# Mutating a minibinder against a Christiangramia STAS/SEC14 domain-containing protein

The binder covers a patch of this target where helices meet loops. The helices present hydrophobic Pro67, Leu68, Ile96, Phe97 and Phe101 alongside polar Ser93, Thr94, Glu98 and Lys100, while the loops contribute Glu33 and Asn64.

Target sequence: MSASQKQVELGFVNLSFYKDHVISSIKEGSVIELEEINALLNECKKFFGDKPHIYISIRKNNYNVNPLMYSLLNDYKALKGIAIVTGKPQTLSTAIFESKFAHLPFKVFVNLEEAKLWVKNAI

Starting binder, 71 residues: MEVILTPKEKEALKKAYLIYQEARKNGEKTADDFGRYFYKILYFFVKRKYGIDDKKEIKKVIEQIIKQLSQ

Computed backbone of the complex, before any changes:
């Protein structure tokens, strides 16, 4: 079984790239601001170009995203949606809050399999 | 200190404030979590924008911001 086509490790995140989605795992204690968002966008643009894809975030760890940074995604048309995978109640509440800042489809799932099914329907 | 927000900052922070206030007004189960997250957003915003590390000073600036957002 083929896992991912490419893996990228940045200082704050591990990215696993697939044909139509990327799976992101951000490290414990990270604060996601402009520099971090730009690094994520650059890696996604390098791999996908203008191909439609979904960003899947596995939220096992505690980290903070400045939701003001979601406006940086307005011009990234290849990104068709964001999926959050978490079983933790606190992460669910913050994801719901964040979803109100997103200008693209934004959904929360309790497992990766459901997020992958959503990718098939969203692209 | 006097707080001056850019139009984009005020728009984003006002949106976060209203999301929290609406949850409170409606008695939503998420209201307490939204409040905690709203104040965390303000904490990191103030710390980054003004380079302040002292929690008491950050809290004073937060109070001024909320006053502006509630107008």
């Amino acid at each position: 079984m083929s896992a991912s086509q490419k893996q990228v490790e940045l200082g704050f995140v591990n990215l696993s790239f697939y044909k139509d989605h990327v799976i992101s795992s951000i490290k414990e204690g990270s604060v996601i601001e402009l520099e971090e968002i730009n690094a994520l966008l650059n890696e996604c643009k390098k791999f996908f170009g203008d191909k439609p894809h979904i960003y899947i975030s596995i939220r096992k760890n505690n980290y903070n995203v400045n939701p003001l940074m979601y406006s940086l995604l307005n011009d990234y048309k290849a990104l068709k949606g964001i999926a959050i995978v978490t079983g933790k109640p606190q992460t669910l509440s913050t994801a719901i809050f964040e979803s109100k800042f997103a200008h693209l489809p934004f959904k929360v799932f309790v497992n990766l399999e459901e997020a992958k099914l959503w990718v098939k329907n969203a692209i | 200190m006097e707080v001056i927000l850019t139009p984009k900052e005020k728009e984003a922070l006002k949106k976060a404030y209203l999301i929290y206030q609406e949850a409170r007004k409606n008695g939503e189960k998420t209201a307490d979590d939204f409040g905690r997250y709203f104040y965390k957003i303000l904490y990191f915003f103030v710390k980054r924008k003004y380079g302040i590390d002292d929690k008491k000073e950050i809290k004073k600036v937060i109070e001024q911001i909320i006053k502006q957002l509630s107008q």

The binder meets this surface with its first two helices. All structures and outcomes here are computed, and real binding may differ. Each step mutates the template, meaning the best binder so far, and is compared with it.

## Step 1: alanine 16 to isoleucine, phenylalanine 34 to glycine, arginine 48 to lysine

Ala16, in helix 1, touches target Phe97. In helix 2, Phe34 lies against target Ile96, Phe97 and Lys100, and Arg48 against target Glu33. The predicted verdict is strongly detrimental. The model cannot place this binder reliably, so no single mutation can be blamed.

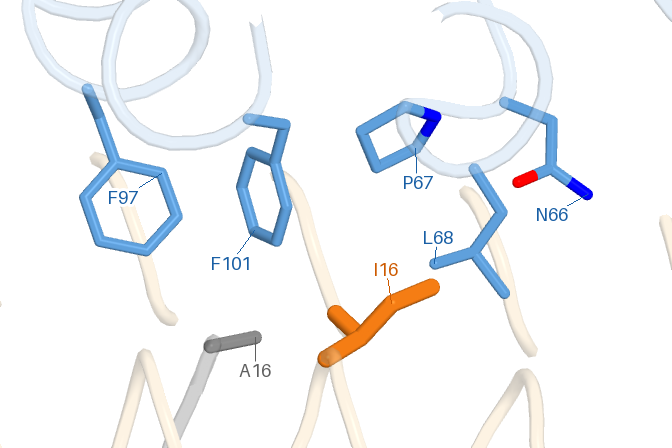
Alanine 16 to isoleucine near target Leu68, Phe97 and Phe101, with the old side chain gray, the new one orange and target residues blue. Each close-up shows one of several predicted models, with close polar atoms joined by dashes; the discussion ignores those that don't recur across predictions.

## Step 2: proline 7 to lysine, tyrosine 39 to histidine, phenylalanine 44 to tyrosine

Of these, only Phe44 in helix 2 steadily touches the target, at Asn64. The mutations appear to have little effect on modelled binding. Tyr44 keeps that contact and reaches target Val31, suggesting that this spot has room for a hydroxyl.

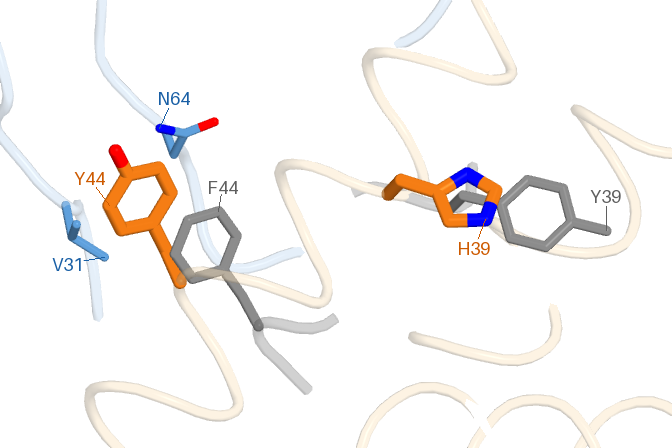
Phenylalanine 44 to tyrosine and tyrosine 39 to histidine, with target Val31 and Asn64.

## Step 3: lysine 15 to tyrosine, alanine 16 to isoleucine, phenylalanine 45 to isoleucine

Lys15 hydrogen-bonds to the backbone of target Lys100 and rests on Phe101. Ala16 touches target Phe97, while Phe45 has no steady partner. This combination is predicted to weaken binding greatly, and no dependable complex emerges. Ile16 is shared with step 1, hinting at crowding without proving it.

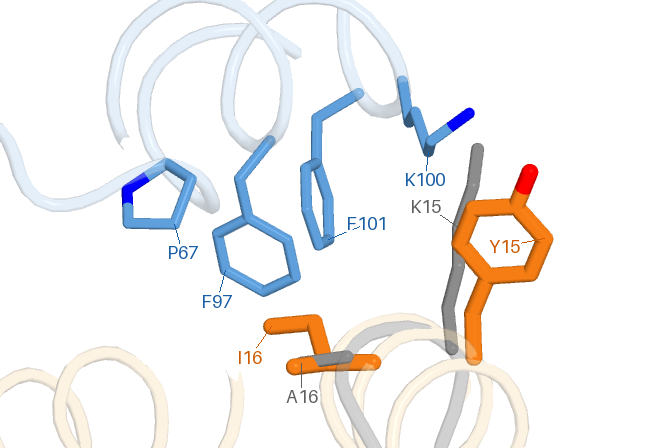
Alanine 16 to isoleucine and lysine 15 to tyrosine, with target Phe97, Lys100 and Phe101.

## Step 4: alanine 12 to valine

Ala12, in helix 1, touches target Leu68. The computed verdict is inconsequential. Valine also reaches target Pro67 and Phe101, so a little extra bulk seems to fit, but more contact need not mean a better design.

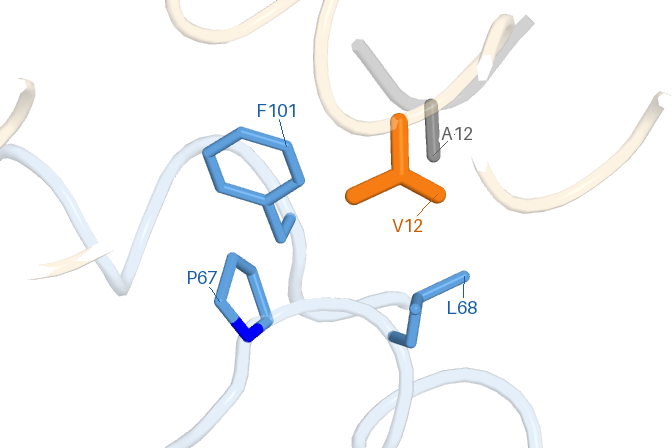
Alanine 12 to valine beside target Pro67, Leu68 and Phe101.

## Step 5: alanine 12 to tyrosine, alanine 16 to glutamine, lysine 40 to asparagine

The alanines touch target Leu68 and Phe97 respectively, and Lys40 in helix 2 hydrogen-bonds to target Asn64. The mutations appear to impair predicted binding severely, leaving the binder's placement uncertain. Larger side chains may hold helix 1 off the surface, though shortening residue 40 could also matter.

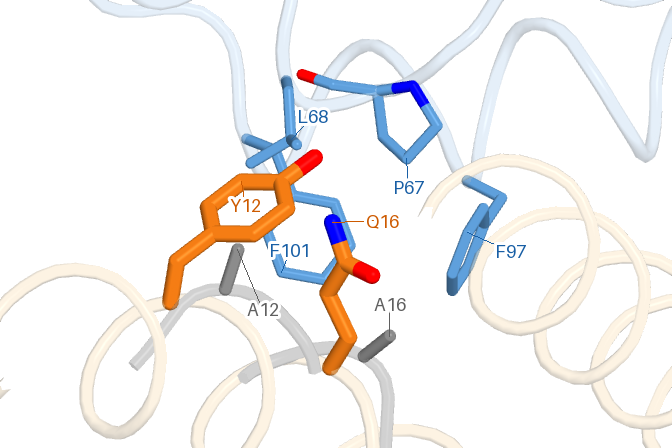
Alanine 12 to tyrosine and alanine 16 to glutamine, with target Leu68, Phe97 and Phe101.

## Step 6: alanine 12 to serine, tyrosine 37 to phenylalanine

Ala12 meets target Leu68. Tyr37, in helix 2, lies against target Thr94, Phe97 and Glu98, hydrogen-bonding to the glutamate. The pair is expected to weaken binding. Ser12 still touches Leu68, but Phe37 loses Glu98. Keeping a bulky ring without its hydrogen bond may be costly, as may putting polar serine against leucine.

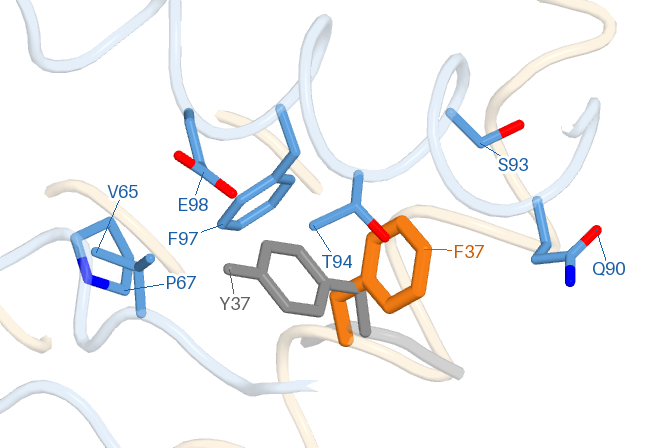
Tyrosine 37 to phenylalanine near target Thr94, Phe97 and Glu98.

## Step 7: tyrosine 37 to isoleucine

Tyr37 again starts against target Thr94, Phe97 and Glu98. The predicted verdict is beneficial, and this variant becomes the template. Ile37 touches target Ser93, Thr94 and Phe97. The Glu98 hydrogen bond is evidently dispensable here, and a compact, branched hydrophobe probably fits better than a ring.

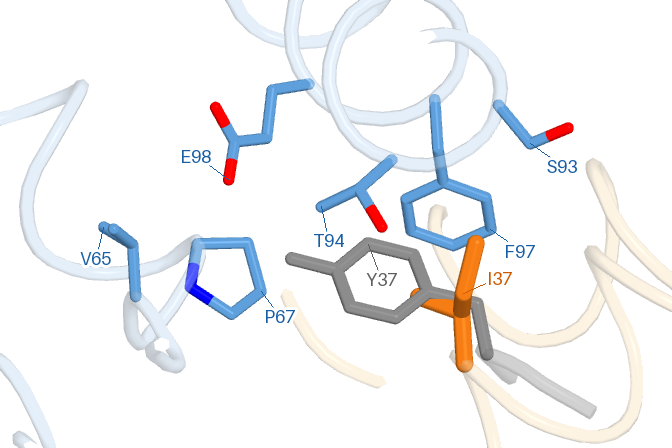
Tyrosine 37 to isoleucine near target Ser93, Thr94, Phe97 and Glu98.

## Step 8: isoleucine 41 to asparagine

Ile41, one turn further along helix 2, sits against target Pro67 and Phe97. In the model, the mutation appears to impair binding. Asn41 keeps Pro67 but loses Phe97, and its polar amide is probably a poor match for these nonpolar neighbours.

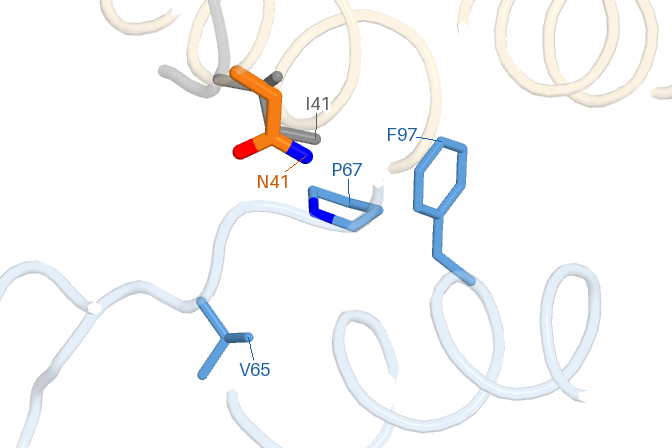
Isoleucine 41 to asparagine beside target Pro67 and Phe97.

## Step 9: isoleucine 41 to asparagine, isoleucine 62 to valine

Ile41 touches target Pro67 and Phe97, whereas Ile62 in helix 3 has no steady target contact. Predicted binding weakens. Asn41 now hydrogen-bonds to target Asn64, binder Ala16 reaches target Phe101, and binder Arg48 forms a salt bridge with target Glu35. These gains apparently cannot replace the hydrophobic packing of Ile41.

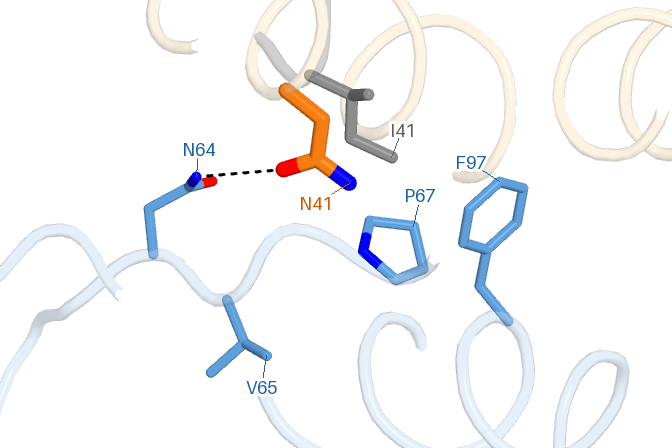
Isoleucine 41 to asparagine with target Asn64, Pro67 and Phe97.

## Step 10: lysine 8 to threonine, isoleucine 37 to histidine

Lys8, in helix 1, only grazes target Leu68, while Ile37 contacts target Ser93, Thr94 and Phe97. The computed verdict is strongly detrimental, with no credible docked arrangement. A polar ring at the more engaged position 37 is the likelier cause, although it is not tested alone.

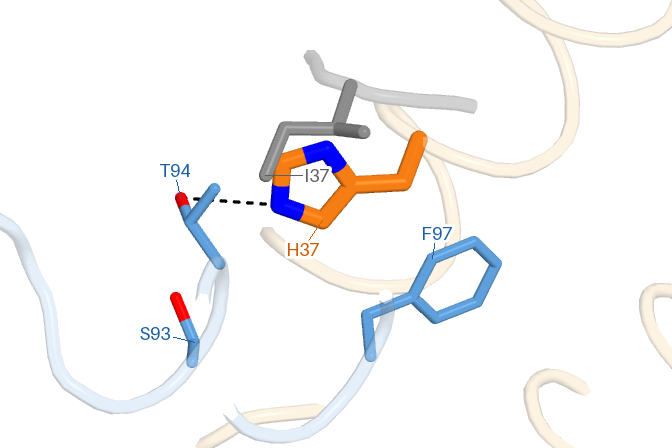
Isoleucine 37 to histidine near target Ser93, Thr94 and Phe97.

## Step 11: isoleucine 19 to glutamate, phenylalanine 44 to tyrosine

Ile19, in helix 1, nestles against target Phe97, Lys100 and Phe101, and Phe44 touches target Val31 and Asn64. The pair appears to impair modelled binding. Tyr44 preserves its contacts, but Glu19 retains only Lys100, which binder Phe34 stops touching. A charge probably suits the target's aromatic rings poorly, even with a lysine nearby.

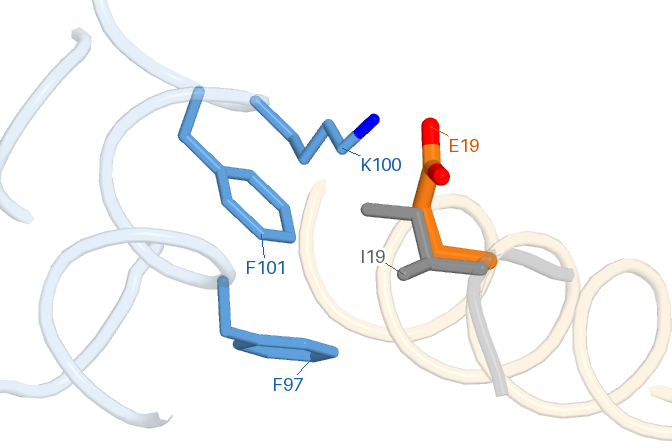
Isoleucine 19 to glutamate beside target Phe97, Lys100 and Phe101.

## Step 12: threonine 30 to phenylalanine

Thr30, in helix 2, has no steady target partner. The mutation is predicted to leave binding about as it is. Phe30 reaches target Ser93 and Ile96 while binder Ile37 loses Ser93, so gain and loss may cancel.

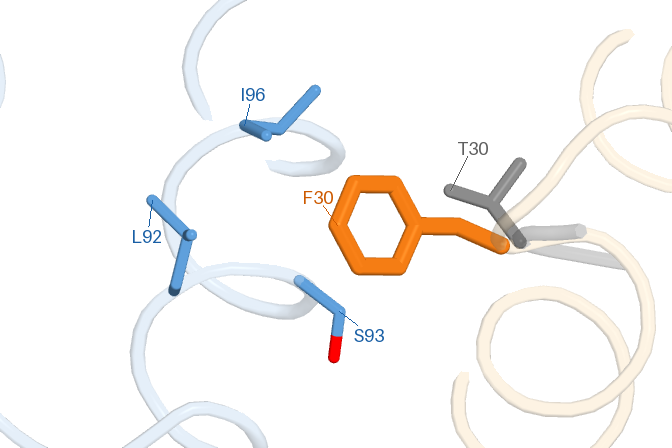
Threonine 30 to phenylalanine near target Ser93 and Ile96.

## Step 13: glutamate 9 to leucine, phenylalanine 34 to tryptophan

Glu9 touches target Leu68, and Phe34 covers target Ile96, Phe97 and Lys100. The predicted verdict is detrimental. Leu9 only brushes Leu68, while Trp34 keeps the old contacts and hydrogen-bonds to target Ser93. However, binder Ala16 trades target Phe97 for Phe101, Ile41 loses Phe97 and Ile37 loses Ser93. The larger ring may prop its neighbours away.

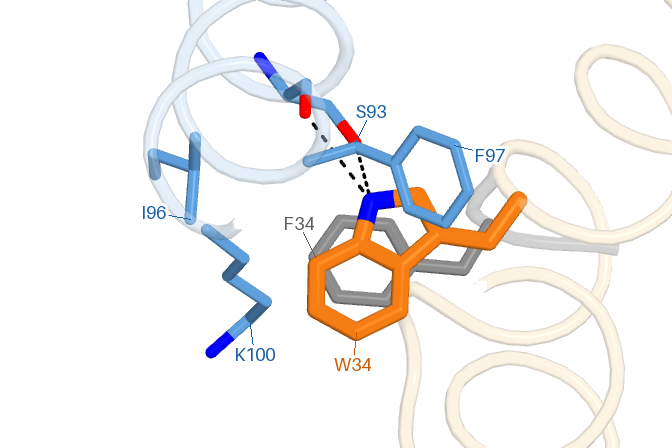
Phenylalanine 34 to tryptophan with target Ser93, Ile96, Phe97 and Lys100.

## Step 14: phenylalanine 45 to isoleucine

Phe45, in helix 2, now lightly brushes target Asn66 and Leu68. The mutation appears to impair computed binding. Ile45 settles against Asn66, but binder Ile37 loses target Ser93 and Ile41 loses target Phe97. Perhaps the ring helps position the helix.

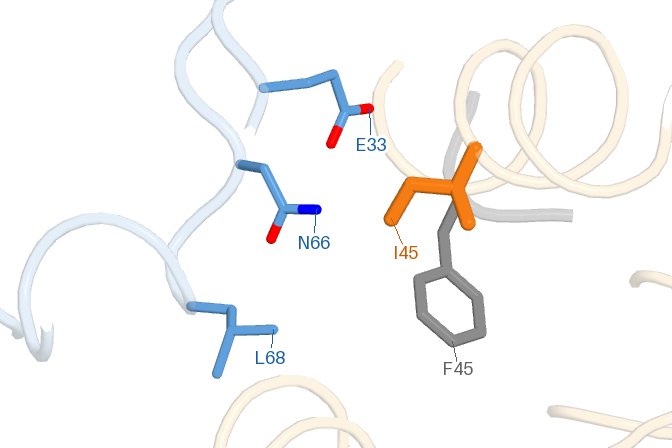
Phenylalanine 45 to isoleucine near target Asn66 and Leu68.

## Step 15: phenylalanine 34 to glycine, lysine 40 to arginine

Phe34 covers target Ile96, Phe97 and Lys100, and Lys40 rests on target Asn64. The pair is predicted to strengthen binding, and both mutations enter the template.

Arg40 hydrogen-bonds to target Asn64 and the Val65 backbone and forms a salt bridge with Glu98, as its broad, charged tip allows. Gly34 hardly touches the target, and the binder shifts. Binder Ala16 gains target Phe101, Ala23 gains Phe97, and loop residue Glu28 pairs with Lys100. Meanwhile binder Ala12 loses target Leu68, and Lys15 leaves Lys100 and Phe101. Removing the ring may permit this new seating, though the credit cannot be divided, and Gly34 fares badly with its partners in step 1.

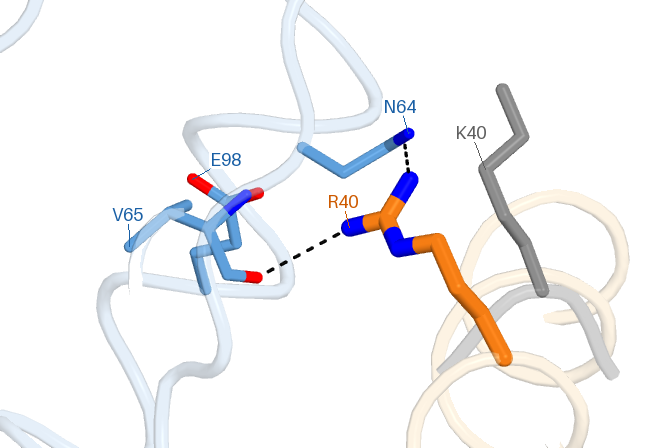
Lysine 40 to arginine with target Asn64, Val65 and Glu98.

## Step 16: isoleucine 19 to glutamate, glutamate 28 to serine, phenylalanine 44 to valine

Ile19 contacts target Phe97, Lys100 and Phe101, Glu28 pairs with target Lys100, and Phe44 touches target Val31. The modelled verdict is strongly detrimental, and no trustworthy placement is found. Glu19 is suspect after step 11, but removing the salt bridge or the ring could contribute.

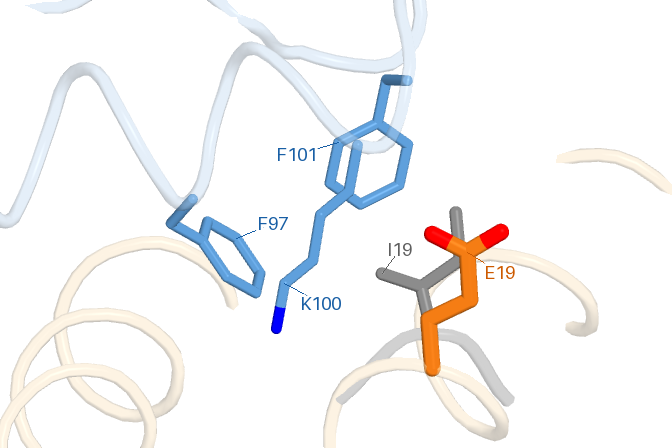
Isoleucine 19 to glutamate with target Phe97, Lys100 and Phe101.

## Step 17: lysine 15 to arginine, phenylalanine 38 to leucine, phenylalanine 44 to tyrosine

Lys15 now touches target Leu68 and Phe44 touches target Val31, while Phe38 in helix 2 has no steady partner. The mutations appear to improve predicted binding, and all are carried forward.

Arg15 lies against target Phe101 and hydrogen-bonds to its backbone and to His103. Binder Asp33 gains packing with target Ser93 and a hydrogen bond to Thr94. Tyr44 keeps Val31, and Leu38 stays off the target. Arginine's reach is a plausible explanation, though it is not isolated.

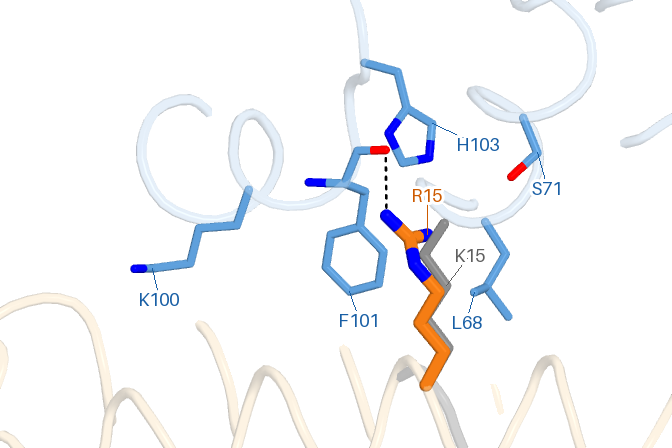
Lysine 15 to arginine near target Leu68, Phe101 and His103.

## Step 18: threonine 30 to tyrosine, arginine 40 to lysine

Thr30 now touches target Ile96 and Phe97, and Arg40 engages target Asn64, Val65 and Glu98. Predicted binding stays about the same. Tyr30 adds target Ser93 and Lys100, and binder Tyr20 reaches Phe97, but Lys40 keeps only Asn64. Binder Ala23 loses target Phe97, Glu28 loses its salt bridge and Asp33 its bond to target Thr94. Added packing may offset the lost polar contacts.

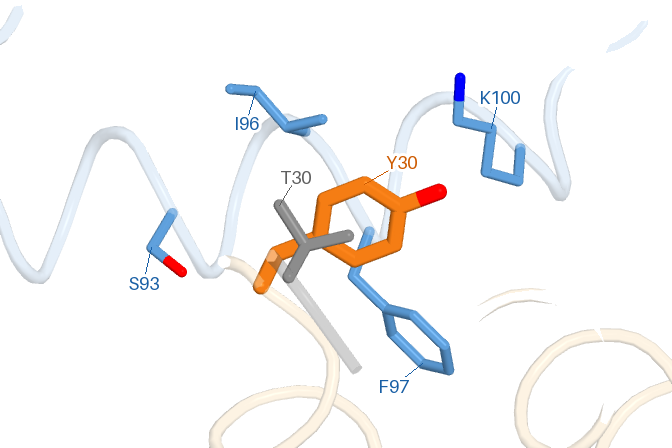
Threonine 30 to tyrosine with target Ser93, Ile96, Phe97 and Lys100.

## Step 19: glycine 34 to phenylalanine, glutamine 71 to asparagine

Gly34 just skims target Phe97, and the terminal Gln71 has no steady contact. The computed verdict is strongly detrimental. Phe34 regains target Ile96, Phe97 and Lys100, and the binder shifts again. Binder Ala12 and Leu13 meet target Leu68, and Arg15 bonds to the target's Lys100 backbone. However, binder Ala16 loses Leu68, Ala23 loses Phe97 and Glu28 loses its salt bridge. The ring probably obstructs the seating adopted in step 15.

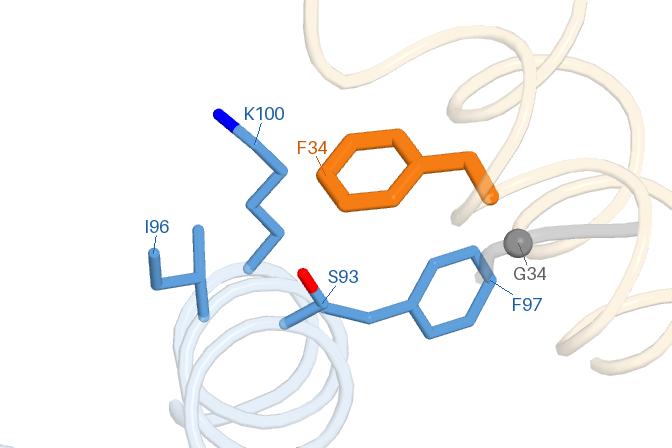
Glycine 34 to phenylalanine with target Ile96, Phe97 and Lys100.

## The resulting binder

The best design comes from step 17 and carries Arg15, Gly34, Ile37, Leu38, Arg40 and Tyr44. It is predicted to bind far better than the starting binder, with a confidently modelled interface.

Final sequence: MEVILTPKEKEALKRAYLIYQEARKNGEKTADDGGRILYRILYYFVKRKYGIDDKKEIKKVIEQIIKQLSQ

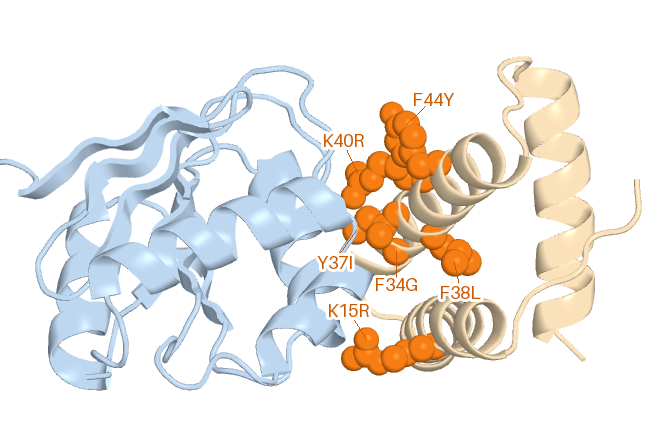
The whole final complex, with the target pale blue, the binder pale orange and side chains that differ from the start as orange spheres.

## What this target wants from a binder

The predictions favor compact hydrophobic side chains over the target's Pro67, Leu68, Phe97 and Phe101. Binder Ile19, Ile37 and Ile41 carry this centre, helped by Ala16 and Ala23. Position 34 does best with glycine once the binder has shifted, and position 44 accepts either phenylalanine or tyrosine against target Val31.

Around the rim, the favored design uses polar side chains: Arg15 for the target's Phe101 backbone and His103, Glu28 for Lys100, Asp33 for Ser93 and Thr94, and Arg40 for Asn64, Val65 and Glu98. None is tested alone, and lysine can serve at 40 alongside Tyr30.

The predictions argue against asparagine at 41 and isoleucine at 45. From combined mutations, they also caution against glutamate at 19, histidine at 37, enlarging Ala16 and returning a ring to 34. Extra contacts, as at 12 and 30, bring no predicted gain by themselves.